The target is a DUF559 domain-containing protein from Sphingomonadaceae, and the sequence shown may be one domain of it: MRAQPTPFEDKLWQQIRASRLGGLKFSRQIILGGFICDFVCRNLRLVIEIDGDTQERAHDAERDYALGRMGYQVLRFTNAEVGENLDGVLSTIVAAAKGRPSKAELLGGVTHPPAPSLGREGEQ

The starting binder is a nanobody, numbered sequentially along the chain: EVQLVESGGGLVQTGDSLRLSCAASGSISNVLSSAWFRQAPGKQRELVARVHAGGLTYYADFAKVRFTISRDTAKQTVYLQMSSLRPEDTAVYYCAVQGPGGLYWGQGTQVTVSS

Folding the sequences together gives this model.
Amino acid sequence: MRAQPTPFEDKLWQQIRASRLGGLKFSRQIILGGFICDFVCRNLRLVIEIDGDTQERAHDAERDYALGRMGYQVLRFTNAEVGENLDGVLSTIVAAAKGRPSKAELLGGVTHPPAPSLGREGEQ
Amino acid sequence: EVQLVESGGGLVQTGDSLRLSCAASGSISNVLSSAWFRQAPGKQRELVARVHAGGLTYYADFAKVRFTISRDTAKQTVYLQMSSLRPEDTAVYYCAVQGPGGLYWGQGTQVTVSS
């Protein structure tokens, strides 16, 4: 586990820190379920990961499953995307946030889909 | 449960074109992005192209001129049009879709480009 952020993690952080992206509050380098996560929005249970050029698919799947069992959605982007398509990365983060109920909304039950499309599919 | 199924791969000659398709077997609401990755034998998986929900696209340098990613949201299908294929494009190509339930992966389709 890295103690220091990469240049690409820093690049994204500068855009999302201090609630700069759509008012979303992210924290960096947060431990969830024994995993160090790059960026976490706890209110929406959203994790942003910036993966290097090297990645083992099995390890990522196990980690994402464990985070999913905790109610967290994981978004993954490559270093190249952050460096070369930051706008696309940011737009995807905003879209993901719009689809997720806040913790208060989940506890209050403010909106329930009436049919089998319930669950982790977001905005309903 | 949603499954992604790739098709359109095969054996082709240098200079040929192929169109890969990736169809979802069920409904994925709030698709955030769709992407193609590839993995050659003994190499790491690498991103080829991604299209975000807002229409913004990303292409790896090797793909910028020769490949086009697109999607048909009504059919829940993402495509990769590949032209001017080269032997170094030989790989298993994987479809990936980011949705509320996480990242969905297809089984992969083999593309082999002979000299």

Both the structures and the effects on binding described here are computed, and no experiment has yet tested them.

## P100Y in CDR3

The first candidate changes one residue in the nanobody's third binding loop, CDR3. Pro100 sits at the edge of the interface, with only slight contact to the target's Gln73 and Arg100. The mutation P100Y puts a large aromatic side chain there.

The candidate is predicted to bind much worse than the starting design, which remains the current lead. The model finds no placement for Tyr100 that it trusts. A likely reason is size: a bulky ring replaces a compact residue that made little contact to begin with.

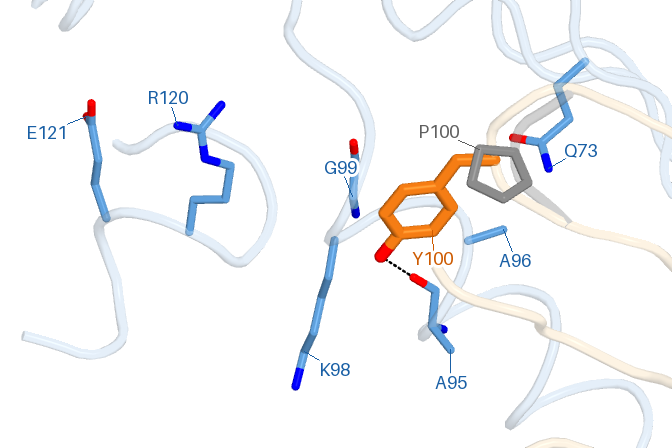
Close-up of P100Y, with the old side chain in gray, the new one in orange and the target's Gln73, Ala95, Ala96, Lys98, Gly99, Arg120 and Glu121 in blue. Each close-up shows one of several predicted models, with close polar atoms joined by dashes; only those that persist from model to model count as bonds in the text.

## Y58W in CDR2

Tyr58 lies in the second binding loop, CDR2. It packs against the target's Ala80, Glu81, Glu84 and Asn85, and its side chain hydrogen-bonds to Glu84. Y58W exchanges one large aromatic residue for another.

Predicted binding is essentially unchanged, so the current lead stays in place. Trp58 keeps all of Tyr58's contacts, including the hydrogen bond. Two framework contacts disappear from the model, Gln44 with the target's Thr54 and Tyr94 with its Arg57. The even result probably reflects how alike the two side chains are: both are broad, aromatic and able to hydrogen-bond.

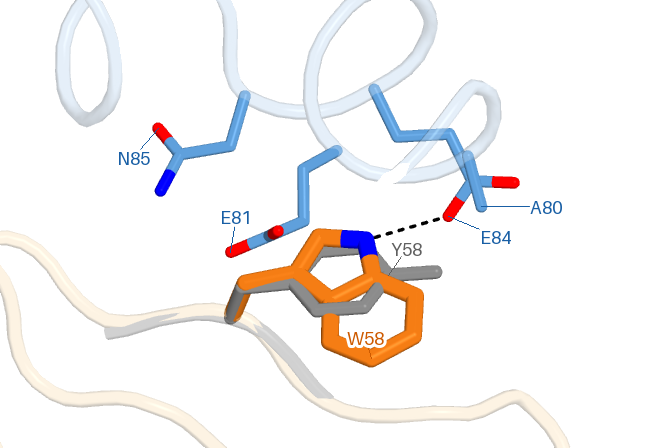
Close-up of Y58W, showing the target's Ala80, Glu81, Glu84 and Asn85.

## R50F in CDR2

The binder's Arg50 packs against the target's Glu81 and forms a salt bridge with it. R50F replaces that positive charge with an uncharged aromatic ring.

This candidate is predicted to weaken binding by a large margin, and the lead does not change. The interface can no longer be modelled with confidence. Phenylalanine cannot pair with a negative charge, so the loss of the salt bridge to Glu81 is the likely cause.

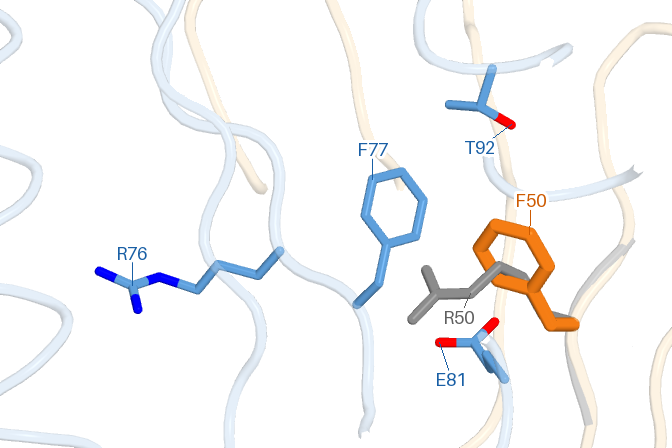
Close-up of R50F, laid onto the earlier design's pose, with the target's Arg76, Phe77, Glu81 and Thr92.

## Q98F in CDR3

Gln98 uses its side chain to hydrogen-bond to the backbone of the target's Arg76, in a strand. Q98F swaps this polar side chain for an aromatic one.

The candidate is predicted to bind much worse than the lead, which is kept. No reliable position emerges for Phe98. The ring is larger than glutamine's side chain and cannot make its hydrogen bond, and either difference could contribute.

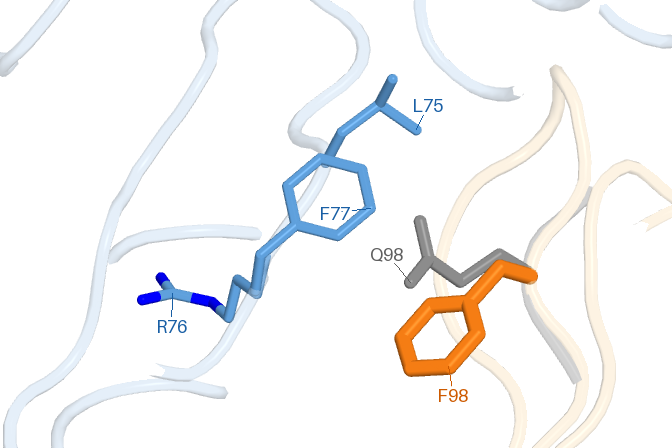
Close-up of Q98F, laid onto the earlier design's pose, with the target's Leu75, Arg76 and Phe77.

## L32I in CDR1

In the first binding loop, CDR1, Leu32 packs against two small helix residues of the target, Ala95 and Ala96. L32I keeps the side chain greasy and the same size, but branches it at a different point.

Binding is predicted to be worse, though not drastically so, and the current lead holds. The model gives no dependable contacts for Ile32. Since size and polarity are preserved, the difference in shape may matter, but the contacts do not settle it.

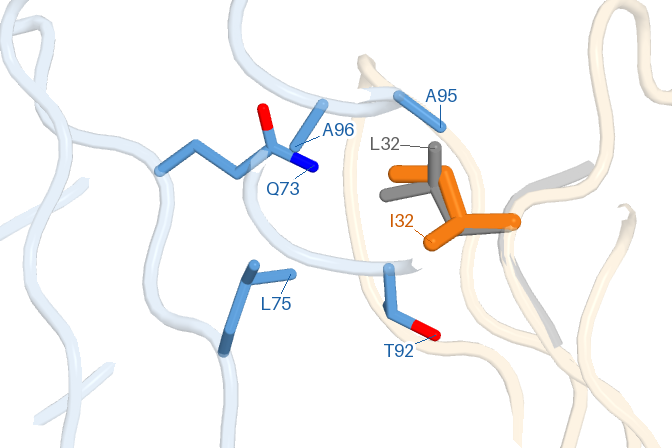
Close-up of L32I, laid onto the earlier design's pose, with the target's Gln73, Leu75, Thr92, Ala95 and Ala96.

## Y58R in CDR2

Back at Tyr58, the residue packed along Ala80, Glu81, Glu84 and Asn85, Y58R introduces a positive charge close to two of the target's glutamates.

Despite that apparent charge match, the candidate is predicted to weaken binding greatly. The lead remains as it was. The modelled pose is too uncertain to show what Arg58 would touch. Arginine lacks the aromatic surface that tyrosine and tryptophan share, which may be what this position depends on.

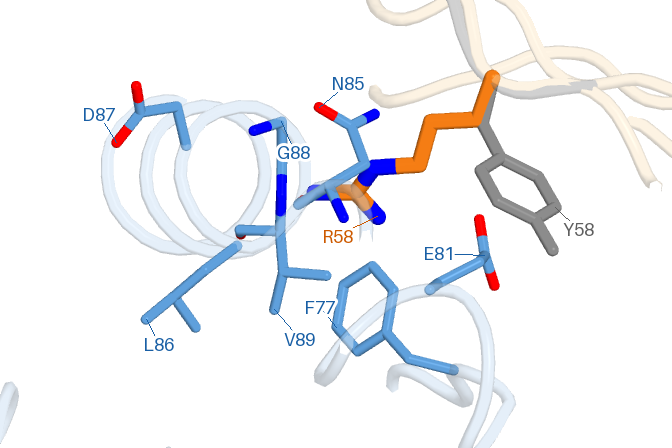
Close-up of Y58R, laid onto the earlier design's pose, with the target's Phe77, Glu81, Asn85, Leu86, Asp87, Gly88 and Val89.

## Q98L in CDR3

Q98L revisits the glutamine that hydrogen-bonds to the backbone of Arg76. Leucine is similar in size but greasy, with no polar group on its side chain.

The result is again a predicted large loss of binding, and the lead carries on unchanged. Leu98 has no trustworthy placement in the model. Because leucine is not much bulkier than glutamine, size alone is a poor explanation here; losing the polar group is the likelier one.

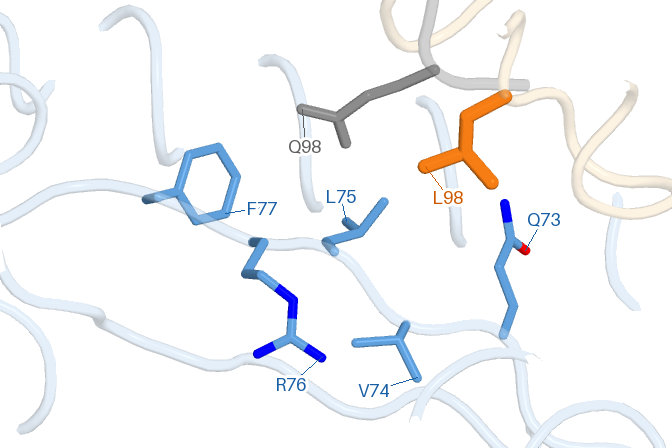
Close-up of Q98L, with the target's Gln73, Val74, Leu75, Arg76 and Phe77.

## L32K in CDR1

This candidate returns to Leu32, which packs on the target's Ala95 and Ala96. L32K places a long, positively charged side chain against that greasy patch.

It is predicted to bind much worse, so the lead is retained. The model cannot settle on an interface for it. Neither alanine side chain offers a partner for lysine's charge, which probably makes the swap costly.

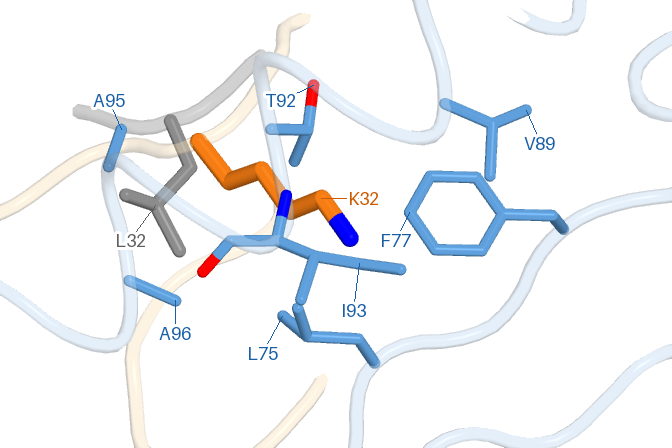
Close-up of L32K, laid onto the earlier design's pose, with the target's Leu75, Phe77, Val89, Thr92, Ile93, Ala95 and Ala96.

## G99H in CDR3

Gly99 has no side chain to offer, but its backbone hydrogen-bonds to the target's Gln73. G99H adds a sizeable ring at this point in the loop.

The mutation is predicted to weaken binding strongly, leaving the lead untouched. The modelled interface loses its reliability. Glycine is the smallest and most flexible residue, so a bulkier, stiffer replacement may disturb the loop, although the model does not show this directly.

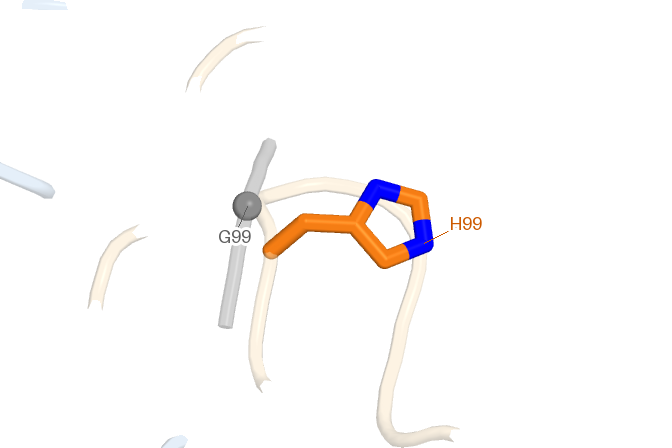
Close-up of G99H, in which no target residue is near enough to be drawn.

## S33L in CDR1

Ser33 is small and polar, and makes only marginal contact with the target's Thr92. S33L puts a larger, greasy side chain in its place.

Predicted binding becomes much worse, and the current lead stays. No firm contacts can be read for Leu33. Serine contributes little contact itself, so the trouble more likely comes from the added bulk or greasiness than from a lost interaction.

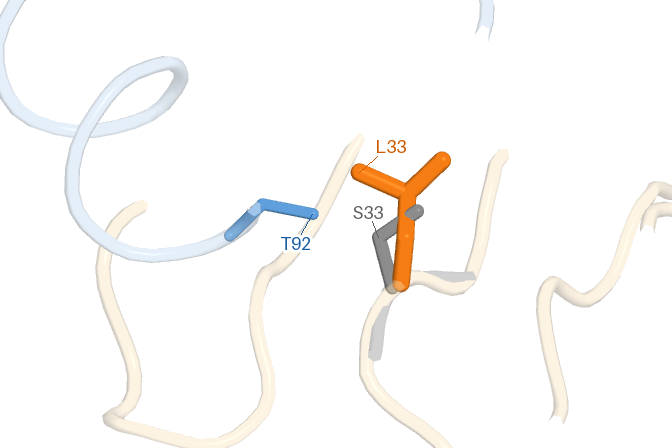
Close-up of S33L, laid onto the earlier design's pose, with the target's Thr92.

## L56F in CDR2

Leu56 packs against the target's Asp87 and Gly88. L56F keeps the position greasy while giving it a wider, flat aromatic ring.

This candidate is predicted to bind better, and it becomes the current lead. Phe56 keeps both contacts and also reaches Ser91. The gain comes despite modelled losses elsewhere: Tyr58's hydrogen bond to Glu84, Tyr94's packing on Arg57, and Gln98's hydrogen bond to the backbone of Arg76. The larger contact surface of the ring is the likely benefit.

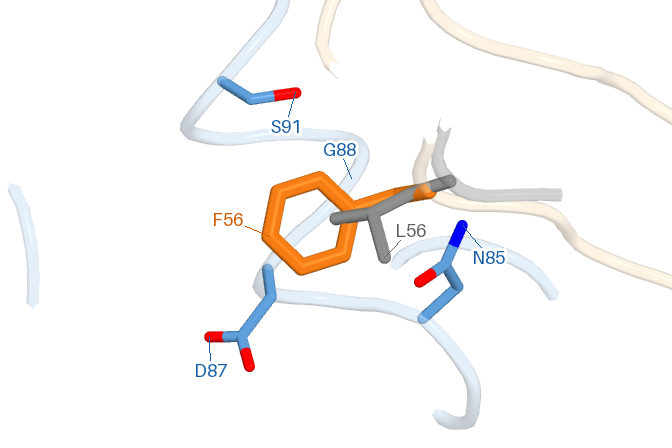
Close-up of L56F, with the target's Asn85, Asp87, Gly88 and Ser91.

## H52F + Y58W in CDR2

Two mutations now go onto the L56F lead together. His52 hydrogen-bonds through its side chain to the target's Asn85 and Thr92 and to the backbone of Gly88, which it also packs against. Tyr58 still packs on Ala80, Glu81, Glu84 and Asn85. H52F gives up polar contacts for a greasy ring, while Y58W repeats a swap already seen alone.

The pair is predicted to strengthen binding and becomes the new lead. Phe52 packs on Phe77, Glu81, Asn85, Gly88 and Val89. Trp58 packs on Ala80 and Glu81 and hydrogen-bonds to Glu84. Nearby, Ala53 gains packing on Thr92 and backbone hydrogen bonds to Ser91 and Thr92. Broader packing by Phe52 may help, especially as Y58W alone changed little in the starting design, but H52F was never tested by itself, so the credit stays shared.

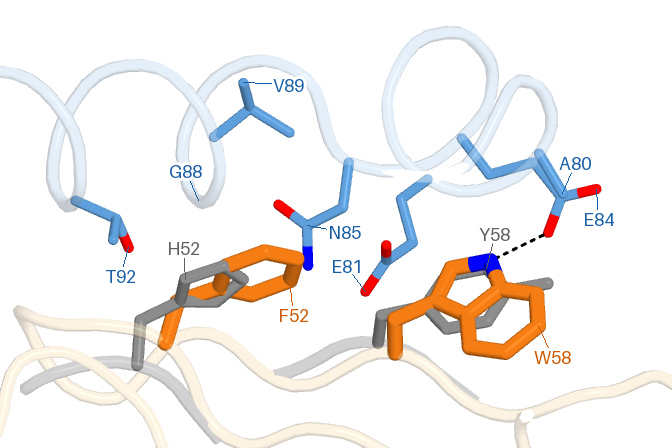
Close-up of H52F + Y58W, with the target's Ala80, Glu81, Glu84, Asn85, Gly88, Val89 and Thr92.

## R50K in CDR2

In this lead, Arg50 still packs on the target's Glu81 and holds its salt bridge. R50K keeps the positive charge but changes the group that carries it.

The candidate is predicted to bind much worse, and the lead is unchanged. The model offers no confident placement for Lys50. Positive charge alone therefore seems insufficient; arginine's larger, flatter charged group may suit the site better, though the contacts cannot confirm it.

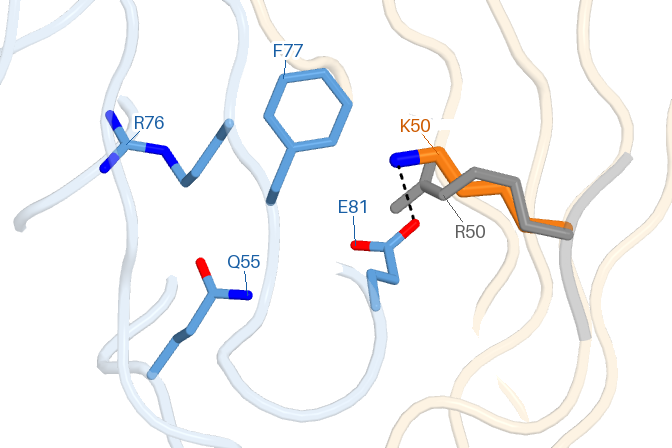
Close-up of R50K, with the target's Gln55, Arg76, Phe77 and Glu81.

## A53Y in CDR2

Ala53 makes backbone hydrogen bonds to the target's Ser91 and Thr92, and its small side chain packs on Thr92. A53Y leaves the backbone chemistry available while adding a large aromatic side chain.

Binding is predicted to improve, and this candidate takes over as the current lead. Both backbone hydrogen bonds remain, while Tyr53 now packs on Ser91, Thr92 and Ala95. The extra contact surface is the probable reason.

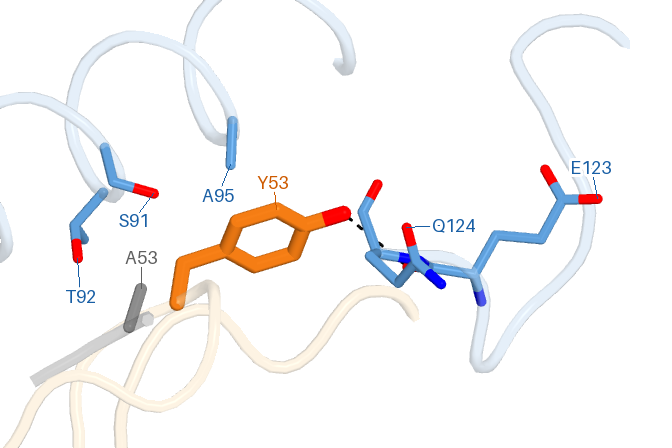
Close-up of A53Y, with the target's Ser91, Thr92, Ala95, Glu123 and Gln124.

## Y53P in CDR2

The same position changes again. Tyr53 combines its two backbone hydrogen bonds with packing on Ser91, Thr92 and Ala95. Y53P substitutes a compact, rigid residue.

This is predicted to weaken binding severely, so the lead keeps Tyr53. Pro53 still packs on the same three residues and keeps the backbone hydrogen bond to Ser91, but the one to Thr92 is gone. That loss and proline's stiffness may both count, yet so many surviving contacts leave the size of the drop only partly explained.

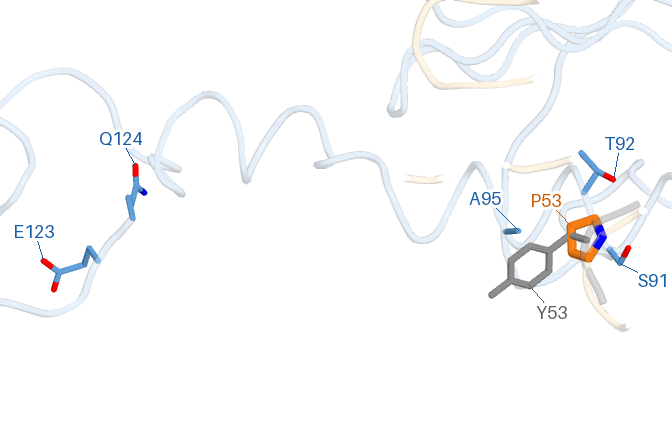
Close-up of Y53P, with the target's Ser91, Thr92, Ala95, Glu123 and Gln124.

## F56I + Q98W in CDR2 and CDR3

This candidate joins two mutations in different loops. Phe56 packs on Asp87, Gly88 and Ser91, while Gln98, in this lead, packs on the target's Leu75. F56I removes an aromatic ring, and Q98W adds one.

Together they are predicted to bind much worse, and the lead is kept. Ile56 touches only Gly88, Trp98 makes just slight contact with Arg76, and the whole binder shifts its position. Arg50 picks up a hydrogen bond to the backbone of Arg76, evidently without compensating. Reduced packing is a reasonable explanation, but the two effects cannot be separated.

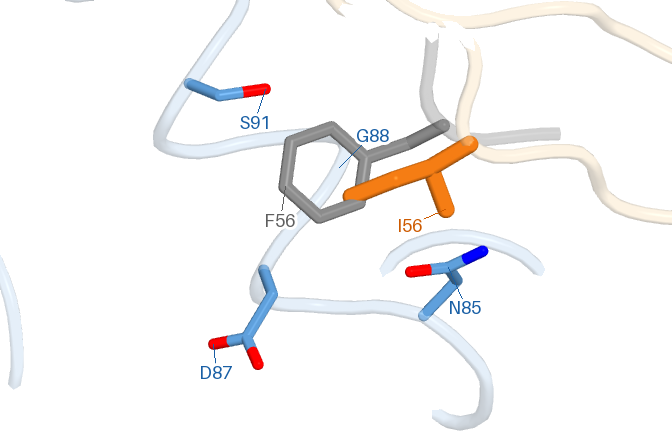
Close-up of the F56I part of this candidate, with the target's Asn85, Asp87, Gly88 and Ser91.

## Y53N in CDR2

Tyr53 is changed once more, from the same set of backbone hydrogen bonds and packing contacts on Ser91, Thr92 and Ala95. Y53N brings in a smaller, polar side chain with no ring.

The candidate is predicted to bind much worse than the lead, which stands. Its interface cannot be modelled dependably. Asparagine is too small to replace tyrosine's aromatic surface, the likeliest source of the loss.

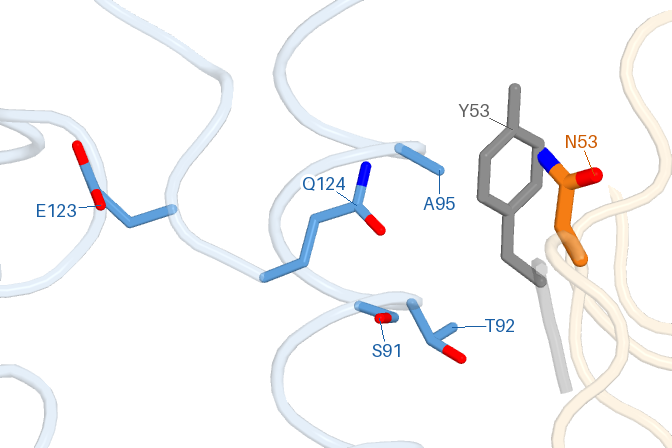
Close-up of Y53N, with the target's Ser91, Thr92, Ala95, Glu123 and Gln124.

## What this target wants from a binder

The best design overall carries H52F + A53Y + L56F + Y58W, and its predicted binding is much stronger than that of the starting nanobody: EVQLVESGGGLVQTGDSLRLSCAASGSISNVLSSAWFRQAPGKQRELVARVFYGGFTWYADFAKVRFTISRDTAKQTVYLQMSSLRPEDTAVYYCAVQGPGGLYWGQGTQVTVSS

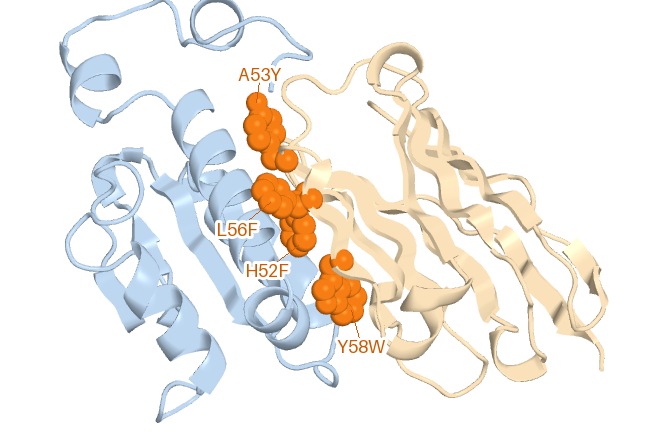
The whole final complex, with the target in pale blue, the binder in pale orange and the side chains that differ from the start as orange spheres.

The predictions favor a CDR2 rich in aromatic residues, set against the target's helical surface from Ala80 to Ala95 and the neighboring Phe77. Positions 53 and 56 have the clearest support: Tyr53 improves on alanine, and Phe56 improves on leucine. Phe52 looks favorable, but it arrived together with Trp58. At position 58, tyrosine and tryptophan performed alike in the starting design, while arginine did much worse, so a large aromatic residue seems to matter more than added positive charge.

Arg50 is the charged anchor of this loop, facing Glu81. Neither phenylalanine nor lysine replaces it in the predictions, so it is best left as arginine.

Outside CDR2, the predictions favor restraint. Leu32 suits the patch formed by Ala95 and Ala96; isoleucine is worse there and lysine much worse. Position 33 appears to favor a small residue, judging from leucine alone. In CDR3, Gln98 is preferred to phenylalanine and leucine, and tryptophan also failed to help when paired with F56I. Its hydrogen bond to Arg76 is not the full story, because the improved designs do without it. Gly99 and Pro100 are also best kept, though each was tested with only one bulky replacement.

The main things to avoid are bulk in CDR1 and CDR3 where the binder is compact, charge against the alanine patch, and small or rigid replacements for Tyr53.